Scientist: This site on a bacterial terminase poses a mixed chemical problem. Greasy leucines, alanines and a proline lie among charged arginines, lysines, glutamates and aspartates, and a loop offers exposed backbone. A binder has to bury nonpolar surface without stranding the polar groups. These are the two chains I'm asking about.

Target, terminase: MRSNEIFSRMSAGRAESFLTELRQEAPPVARMALAAAANAFKLRPQYLKKQPRAKQAEWMRKALARSTMVTTAEQILAEYFLDHQKDLLVEWLDCAGIAHQDGVLEEATPECPEPAKLRAAVKQFRGGENPERRGLLLAAFAAQSAVSWPDLEELLPESE
Starting binder, 64 residues: MEEFIDKVEKEYGKNSARIRFIVREIRKAMKEGSKEAEFLERYLFRTLKIIYQNMLNASEFEDD

In silico complex, binder last:
Amino acid sequence: MRSNEIFSRMSAGRAESFLTELRQEAPPVARMALAAAANAFKLRPQYLKKQPRAKQAEWMRKALARSTMVTTAEQILAEYFLDHQKDLLVEWLDCAGIAHQDGVLEEATPECPEPAKLRAAVKQFRGGENPERRGLLLAAFAAQSAVSWPDLEELLPESE
Amino acid sequence: MEEFIDKVEKEYGKNSARIRFIVREIRKAMKEGSKEAEFLERYLFRTLKIIYQNMLNASEFEDD
Repeated sequence: MRSNEIFSRMSAGRAESFLTELRQEAPPVARMALAAAANAFKLRPQYLKKQPRAKQAEWMRKALARSTMVTTAEQILAEYFLDHQKDLLVEWLDCAGIAHQDGVLEEATPECPEPAKLRAAVKQFRGGENPERRGLLLAAFAAQSAVSWPDLEELLPESE
Repeated sequence: MEEFIDKVEKEYGKNSARIRFIVREIRKAMKEGSKEAEFLERYLFRTLKIIYQNMLNASEFEDD
């Protein structure tokens, strides 16, 4: 599953709550996501900014869900977790035994853990607080172009 | 190509771990020089260009 498909599978409610998270936790990332939406649909920034949050989130989701937006969708998710949710990312990487420095992978293409170890790491990580955010982090990690772990995709809800 | 990489790193590298990571990997691929490294280098350079444009677009999008 590629990063744009994460957005295509989001419910309207999850997209709205995600945009709210971005605005509160990562304003620069929120601006990037909304700018991408404005550009994708040729919307004036002032028009998009005046819309209710639910409509803004719908435009964001539809834009980032496009197959041509894979790199941009990946950037939105990566910037959010690397720069604005670093402690949570580090928790995941430590659970999975992936070598990193403050959330930045030491190897661009890390090896997938053995299936039993991977399953245990996902179960442990998913059991923490903020299950929706943790689920999004796992989906974003699995969808990264440099991380191609079919075994992880099978463990995720709604994974293909 | 190196001039663009240096520019992006100078402008955004302190505030984006993802940009630092991509720049690191481009430079590793340039140093290695194998066929696999040339492919990765081109892919990551294209990715960096897209990321840079997204950063530019975001800087023009005012927040509330």

Colleague: Everything here, structures and binding outcomes alike, comes from computation; nothing was measured. In the starting model, the binder's helix 2 faces target helix residues Glu74 to Asp83 and the loop from Val104 to Ala108. Its helix 3 runs along target residues Arg31 to Lys49 and Thr71 to Gln75. That binder is the first template, and a variant replaces it only if predicted to bind better.

Scientist: Start on helix 3 with Ile50Arg + Glu62Ser. Can you tell me whether the pair improves or worsens predicted binding to the target?

Colleague: It worsens it, by prediction. Ile50 rests against target Thr71, and Arg50 still does. At 62, the backbone hydrogen bond to Lys49 gives way to packing of Ser62 on Arg31. Losing that bond may matter, but the two substitutions can't be separated.

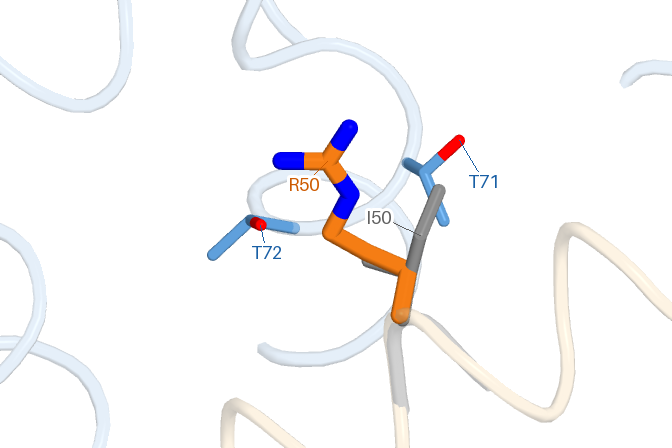
Close-up of Ile50Arg, with the old side chain in gray, the new one in orange and target residues Thr71 and Thr72 in blue. Each close-up shows one of several predicted models, with close polar atoms joined by dashes; a bond that most other predictions lack is treated as absent in the text.

Scientist: Near the end of helix 3 is Phe61. What consequence does Phe61Lys have for the predicted binding of the binder to the target?

Colleague: Binding becomes much weaker in the prediction. Phe61 fills a pocket formed by target residues Leu34, Ala35, Pro45, Leu48 and Lys49. With Lys61 the model no longer places the binder reliably, so there are no new contacts to read. Probably a charged side chain is a poor substitute for an aromatic ring in such nonpolar surroundings.

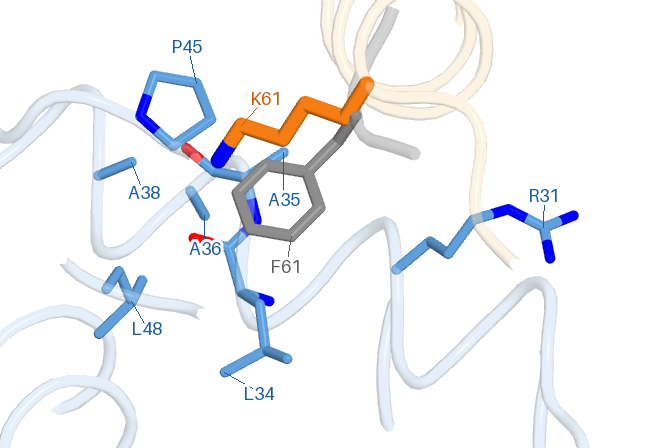
Close-up of Phe61Lys, the variant laid onto the earlier design's pose, with target residues including Leu34, Ala35, Pro45 and Leu48.

Scientist: Now the start of helix 2. Claim: the Ala17Ile variant is a better predicted binder than the template. Agree or disagree?

Colleague: Disagree; it is predicted to bind worse. Ala17 touches target Leu82, and its backbone hydrogen-bonds to Asp83. Ile17 keeps both and adds packing on Asp83, so the contact list doesn't explain the loss. Crowding by the larger side chain is one possibility.

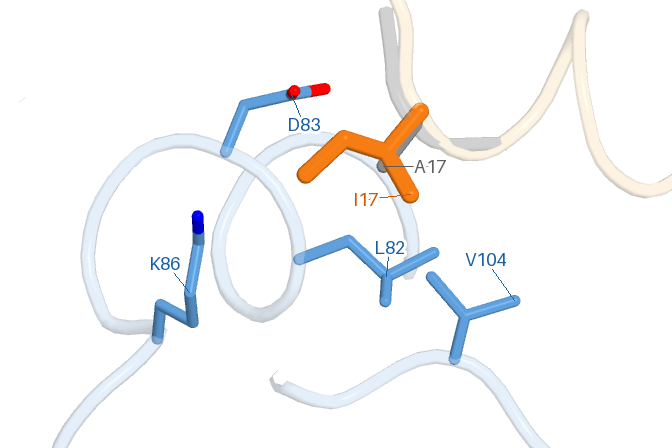
Close-up of Ala17Ile beside target residues Leu82, Asp83, Lys86 and Val104.

Scientist: One turn further along is Phe21. Statement: Phe21Arg + Glu62Ser would impair recognition of the target. True?

Colleague: True, the predicted impairment is large. Phe21 lies against target Val104, Leu105 and Ala108. Arg21 keeps the first two and hydrogen-bonds to the backbone of Glu107 and Ala108, while neighboring Glu25 loses Ala108. Ser62 retains the backbone bond to Lys49. The new hydrogen bonds evidently don't compensate, perhaps because a charge replaces a ring on a nonpolar patch, though the pair was only tested together.

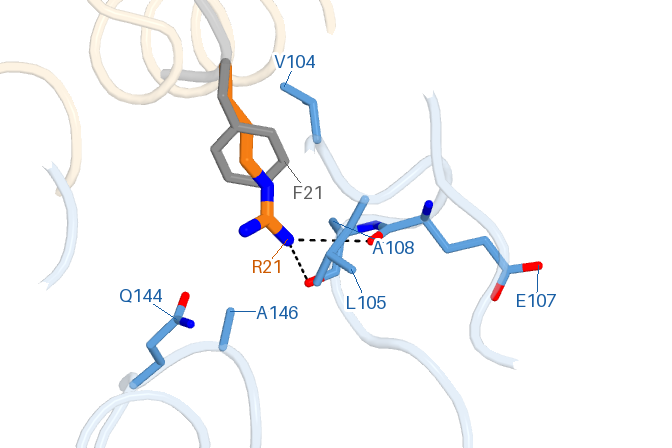
Close-up of Phe21Arg near target residues Val104, Leu105, Glu107 and Ala108.

Scientist: Back to the Phe61 pocket with a nonpolar replacement. Where does the Phe61Leu variant stand relative to the template in predicted binding?

Colleague: Level with it, as far as the prediction can tell. Leu61 still reaches target Leu34, Ala35 and Pro45. It gives up Leu48 but gains Arg31 and a backbone hydrogen bond to Lys49. Presumably the pocket accepts either side chain because both are nonpolar.

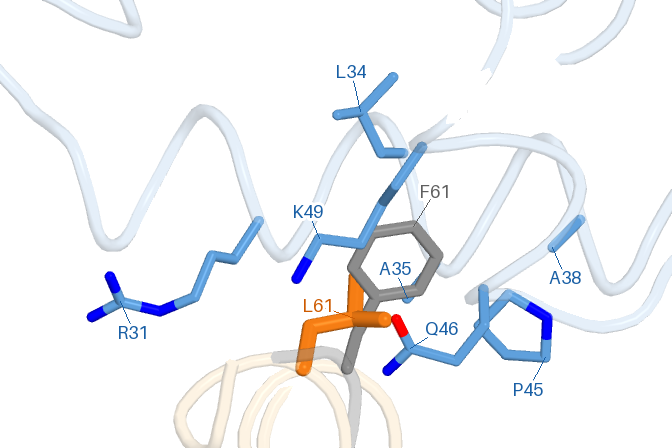
Close-up of Phe61Leu with target residues including Leu34, Ala35, Pro45 and Lys49.

Scientist: Next door, at the rim, is Glu62. Does Glu62Trp improve or worsen predicted binding?

Colleague: Neither; it looks neutral in the prediction. Glu62 offers a backbone hydrogen bond to Lys49. Trp62 trades that for packing on Arg31 and Lys49, and Phe61 picks up Ala38. The likely reading is that the gains and the loss roughly cancel.

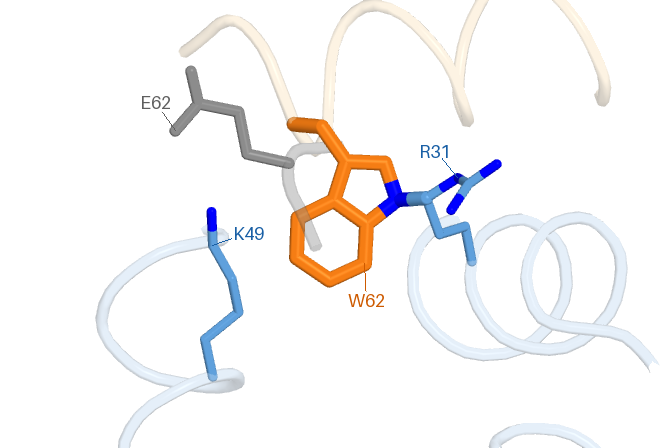
Close-up of Glu62Trp against target residues Arg31 and Lys49.

Scientist: Ile51 sits mid-helix 3, facing the target. What does Ile51Phe do to the predicted binding?

Colleague: Binding becomes weaker, according to the model. Ile51 packs on target Gln75; Phe51 does too, and adds Glu79. Meanwhile Arg18 loses its contact with Gln75 and Asn54 loses Thr72. The bulkier ring may be disturbing its neighbors.

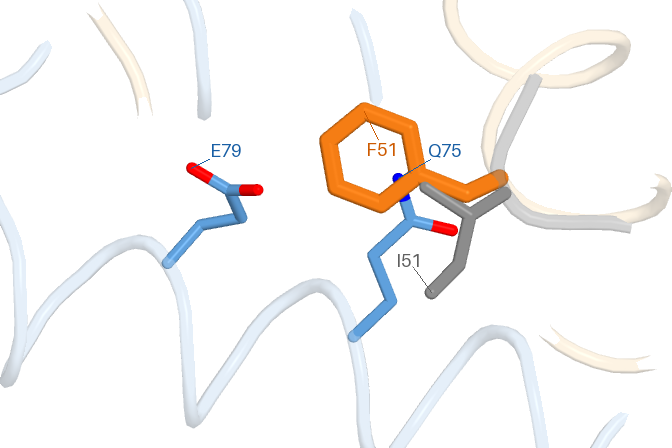
Close-up of Ile51Phe beside target residues Gln75 and Glu79.

Scientist: Two residues at the edge, one on each helix. Claim: the Lys28Phe + Asn57Phe variant is a better predicted binder than the template. Agree or disagree?

Colleague: Disagree; the prediction has it binding worse. Lys28 is only loosely near target Glu106, and Phe28 finds no lasting partner. Asn57 lies close to Ala35 and Asn39, and Phe57 settles on Asn39. An exposed ring at 28 might be a cost, but the pair doesn't show which substitution is responsible.

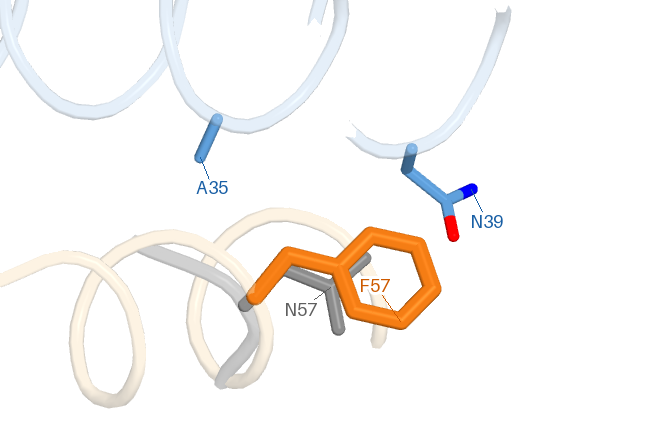
Close-up of Asn57Phe near target residues Ala35 and Asn39.

Scientist: Arg18 is on helix 2, Asn54 on helix 3. Statement: Arg18Lys + Asn54Ala would impair recognition of the target. True?

Colleague: True, and severely so in the prediction. Arg18 packs on target Glu74, Gln75 and Ala78 and forms a salt bridge with Glu74. Lys18 preserves the salt bridge and adds a hydrogen bond to Gln144. Asn54 packs on Met32 and Thr72 and hydrogen-bonds to Thr72 and Gln75; Ala54 keeps only Met32. Those lost hydrogen bonds are a plausible cause, not an isolated one.

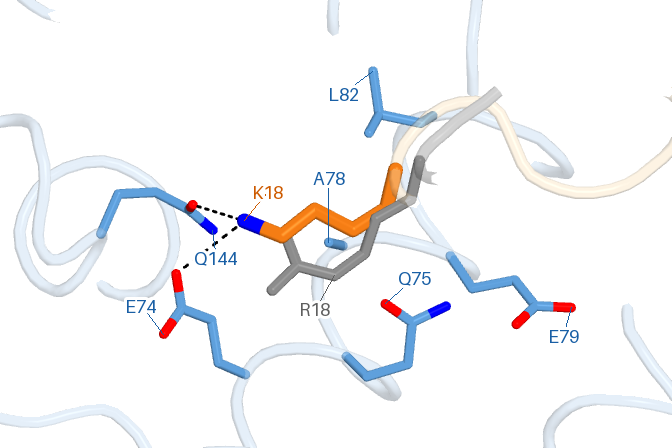
Close-up of Arg18Lys with target residues including Glu74, Gln75, Ala78 and Gln144.

Scientist: Ser16 is in the loop just before helix 2. Where does Ser16Thr + Ala17Leu stand relative to the template in predicted binding?

Colleague: Behind it, by prediction. Ser16 hydrogen-bonds to target Glu79, whereas Thr16 merely packs there. Leu17 keeps Leu82 and the backbone bond to Asp83 and adds Val104, but Arg18 loses Gln75. The missing hydrogen bond may contribute; the pair leaves the blame unassigned.

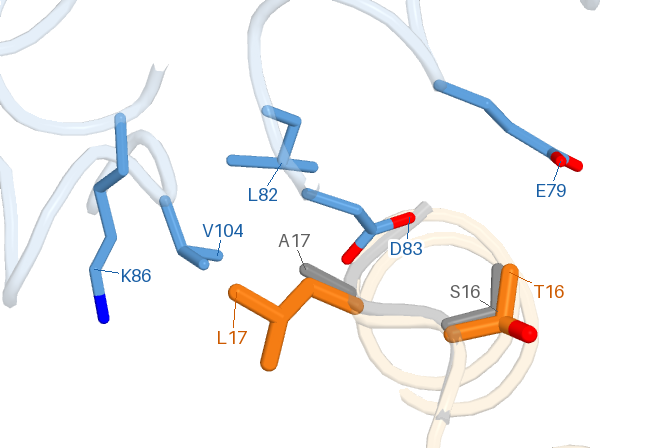
Close-up of Ala17Leu and Ser16Thr near target residues Glu79, Leu82, Asp83 and Val104.

Scientist: Ala58 is on the target-facing side of helix 3. Does Ala58Asn improve or worsen predicted binding?

Colleague: It worsens it, by a large predicted margin. Ala58 nestles against target Arg31 and Met32. Asn58 stays there and hydrogen-bonds to the backbone of Pro28 and Met32, yet Asn54 loses Thr72. Perhaps a larger, polar group fits poorly where a methyl did well; added hydrogen bonds don't guarantee a gain.

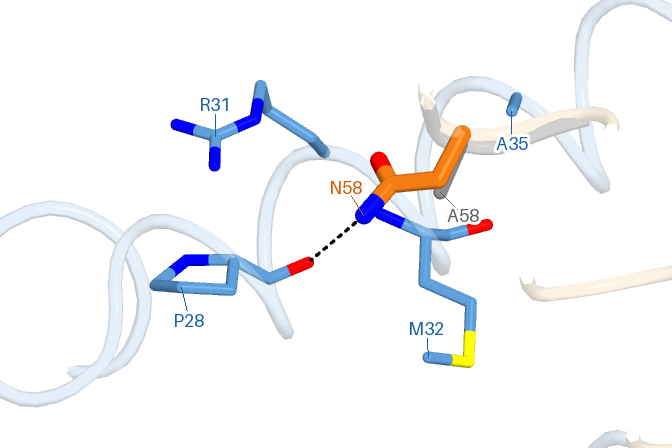
Close-up of Ala58Asn beside target residues Pro28, Arg31, Met32 and Ala35.

Scientist: Return to position 21, this time staying nonpolar. What consequence does Phe21Leu have for predicted binding?

Colleague: Binding is expected to weaken. Phe21 spans target Val104, Leu105 and Ala108, while Leu21 holds only Val104. The smaller side chain probably covers too little of the loop.

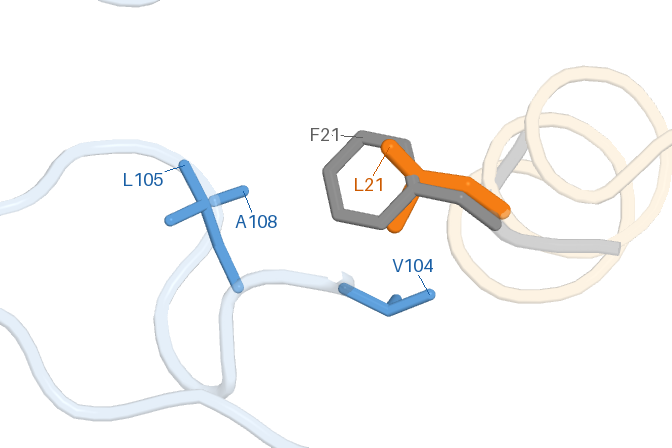
Close-up of Phe21Leu near target residues Val104, Leu105 and Ala108.

Scientist: At the tail of helix 3, Asp63 is near a target arginine. Claim: the Asp63Tyr variant is a better predicted binder than the template. Agree or disagree?

Colleague: Disagree; it is predicted to be about equal. Asp63 has a salt bridge with Arg31. Tyr63 gives that up, hydrogen-bonds to Arg23, and packs on Arg23, Arg31 and Leu34. One kind of contact seems to pay for the other.

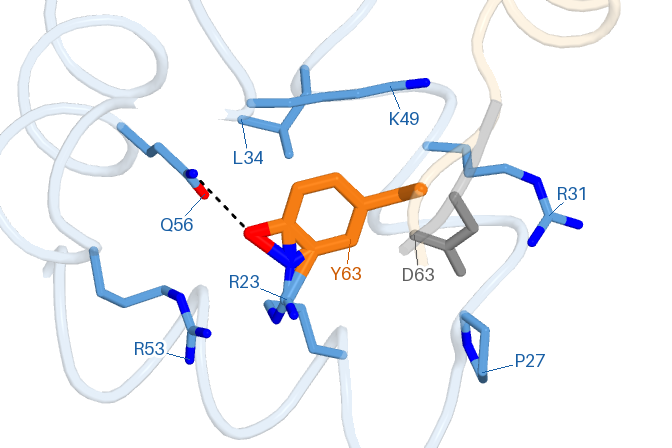
Close-up of Asp63Tyr with target residues including Arg23, Arg31 and Leu34.

Scientist: Arg24 on helix 2 faces the target's loop. Statement: Arg24Leu would impair recognition of the target. True?

Colleague: True, the model predicts impairment. Arg24 hydrogen-bonds to the backbone of Leu105 and Glu106. Leu24 has no stable contact, and Ala17 loses Leu82. A leucine side chain can't form hydrogen bonds, which likely accounts for much of the loss.

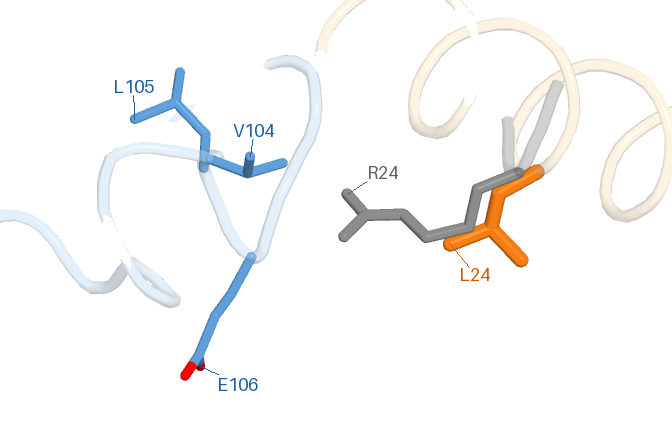
Close-up of Arg24Leu beside target residues Val104, Leu105 and Glu106.

Scientist: Asp64 is the last residue, in a loop. Where does the Asp64Ser variant stand relative to the template in predicted binding?

Colleague: Ahead of it, in the prediction, so Asp64Ser becomes the new template. Asp64 only grazes target Arg23 and Lys49. Ser64 packs on Pro45 and makes a backbone hydrogen bond to Lys49, and Phe61 gains Ala38. Arg18 does lose Gln75. A small, uncharged end may simply settle more easily beside the proline.

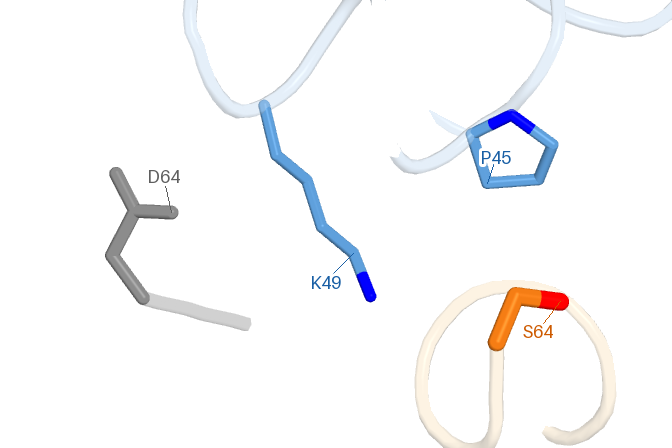
Close-up of Asp64Ser, the old binder laid onto the new pose, with target residues Pro45 and Lys49.

Scientist: With Ser64 in place, consider Glu25 on helix 2, near the loop. Does Glu25Tyr improve or worsen predicted binding?

Colleague: It worsens it, by prediction. Glu25 packs on target Ala108. Tyr25 keeps that, adds Glu107, and hydrogen-bonds to the backbone of Glu106. On contacts alone it should look better, so they don't explain the result.

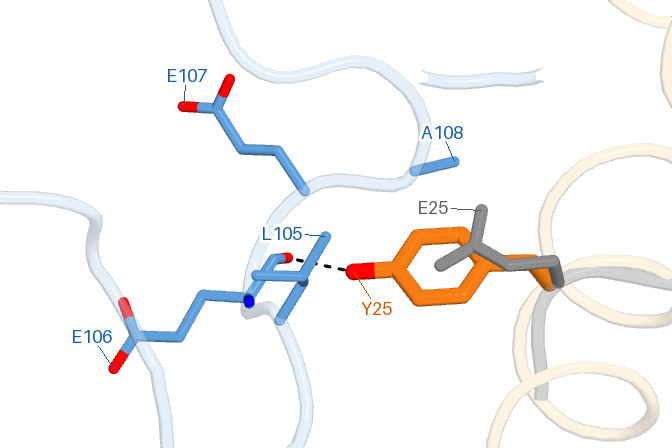
Close-up of Glu25Tyr near target residues Leu105, Glu106, Glu107 and Ala108.

Scientist: Asn15 is at the end of helix 1. What consequence does Asn15Leu have for predicted binding?

Colleague: None of note; predicted binding is unchanged. Both Asn15 and Leu15 sit at the fringe, just within reach of target Asp83. Arg18 regains Gln75, without visible benefit. A position this peripheral probably has little influence.

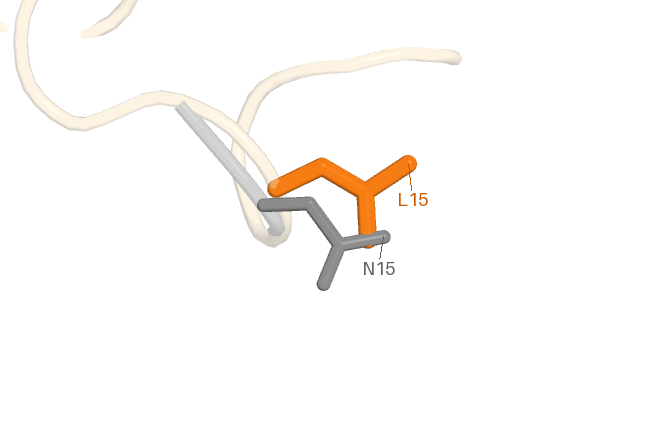
Close-up of Asn15Leu, with no target residue close enough to be drawn.

Scientist: Two helix 3 positions together: Asn54Trp + Phe61Leu. Claim: this variant is a better predicted binder than the template. Agree or disagree?

Colleague: Disagree; it is predicted to bind far worse. Trp54 spreads over Met32, Ala35, Ala36, Asn39, Met69 and Thr72, but loses the hydrogen bond to Gln75. Leu61 drops Ala38, Leu48, Lys49 and its backbone bond, and Ser64 loses both its contacts. The wide tryptophan may push the helix end away, though neither substitution is isolated here.

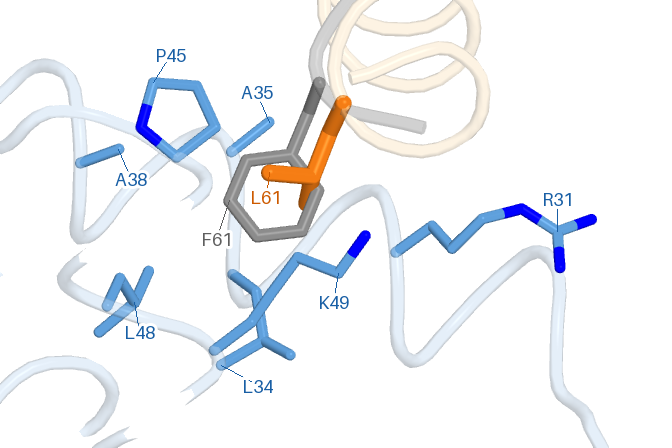
Close-up of Phe61Leu with target residues including Leu34, Ala38, Pro45, Leu48 and Lys49.

Scientist: Val8 is on helix 1, and Arg18 we have met. Statement: Val8Ala + Arg18Phe would impair recognition of the target. True?

Colleague: Not true; recognition is predicted to improve, and this variant becomes the template. Position 8 has no steady target contact before or after. Arg18 packs on Glu74, Ala78 and Glu79 with a salt bridge to Glu74; Phe18 gives up that bridge and packs on Glu74, Gln75, Ala78 and Leu82. Tyr43 also loses a hydrogen bond to Ser145. Nonpolar burial against Ala78 and Leu82 may outweigh the lost charge pair, but Val8Ala could contribute indirectly.

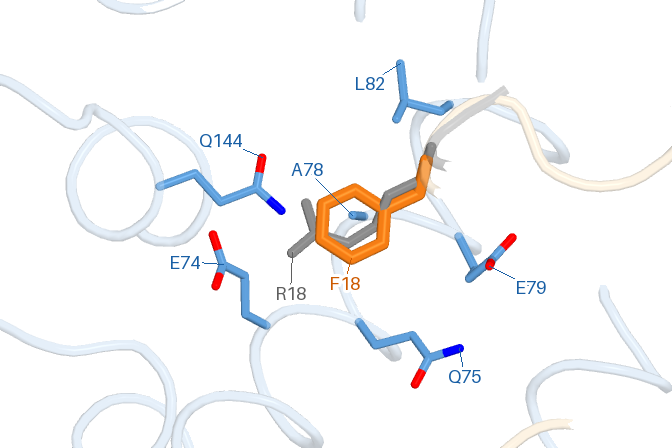
Close-up of Arg18Phe beside target residues including Glu74, Gln75, Ala78 and Leu82.

Scientist: So which design is best overall?

Colleague: This last one, carrying Val8Ala, Arg18Phe and Asp64Ser. It is predicted to bind far better than the starting binder.

Final binder: MEEFIDKAEKEYGKNSAFIRFIVREIRKAMKEGSKEAEFLERYLFRTLKIIYQNMLNASEFEDS

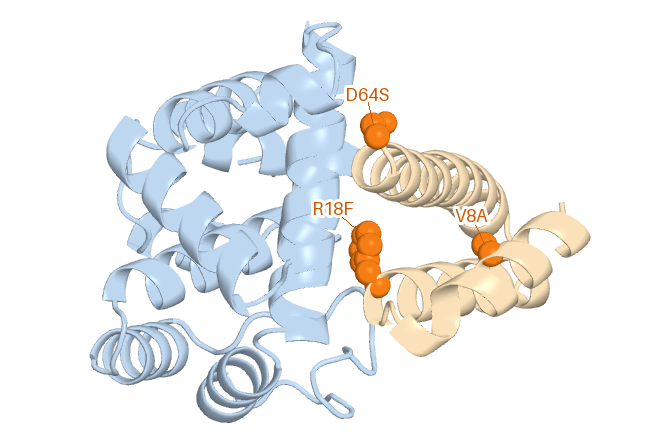
The whole final complex, target in pale blue and binder in pale orange, with side chains that differ from the start shown as orange spheres.

Scientist: What does this target want from a binder?

Colleague: The predictions favor a nonpolar side chain at 61, in the pocket of Leu34, Ala35, Pro45 and Leu48: Phe and Leu were level in the first template, and Lys did badly. At 21 they favor Phe against the Val104 to Ala108 loop, since Leu fell short, as did Arg in a pair. Small Ala suits 17 and 58, and Ile suits 51 better than Phe.

Polar groups matter where they have partners. Arg24 is favored for reaching the loop's backbone. Asn54 looks worth keeping for Thr72 and Gln75, although both of its replacements came in pairs. Phe18 looks promising over the helix around Ala78, with the caveat that it arrived with Val8Ala. Ser64 is favored beside Pro45 and Lys49, while 62 and 63 tolerate at least one aromatic swap each.

What to avoid, by the same predictions, is charge in the nonpolar pockets, bulk at tight positions, and counting contacts as proof: Ala17Ile, Glu25Tyr and Ala58Asn all gained some and were still predicted to bind worse.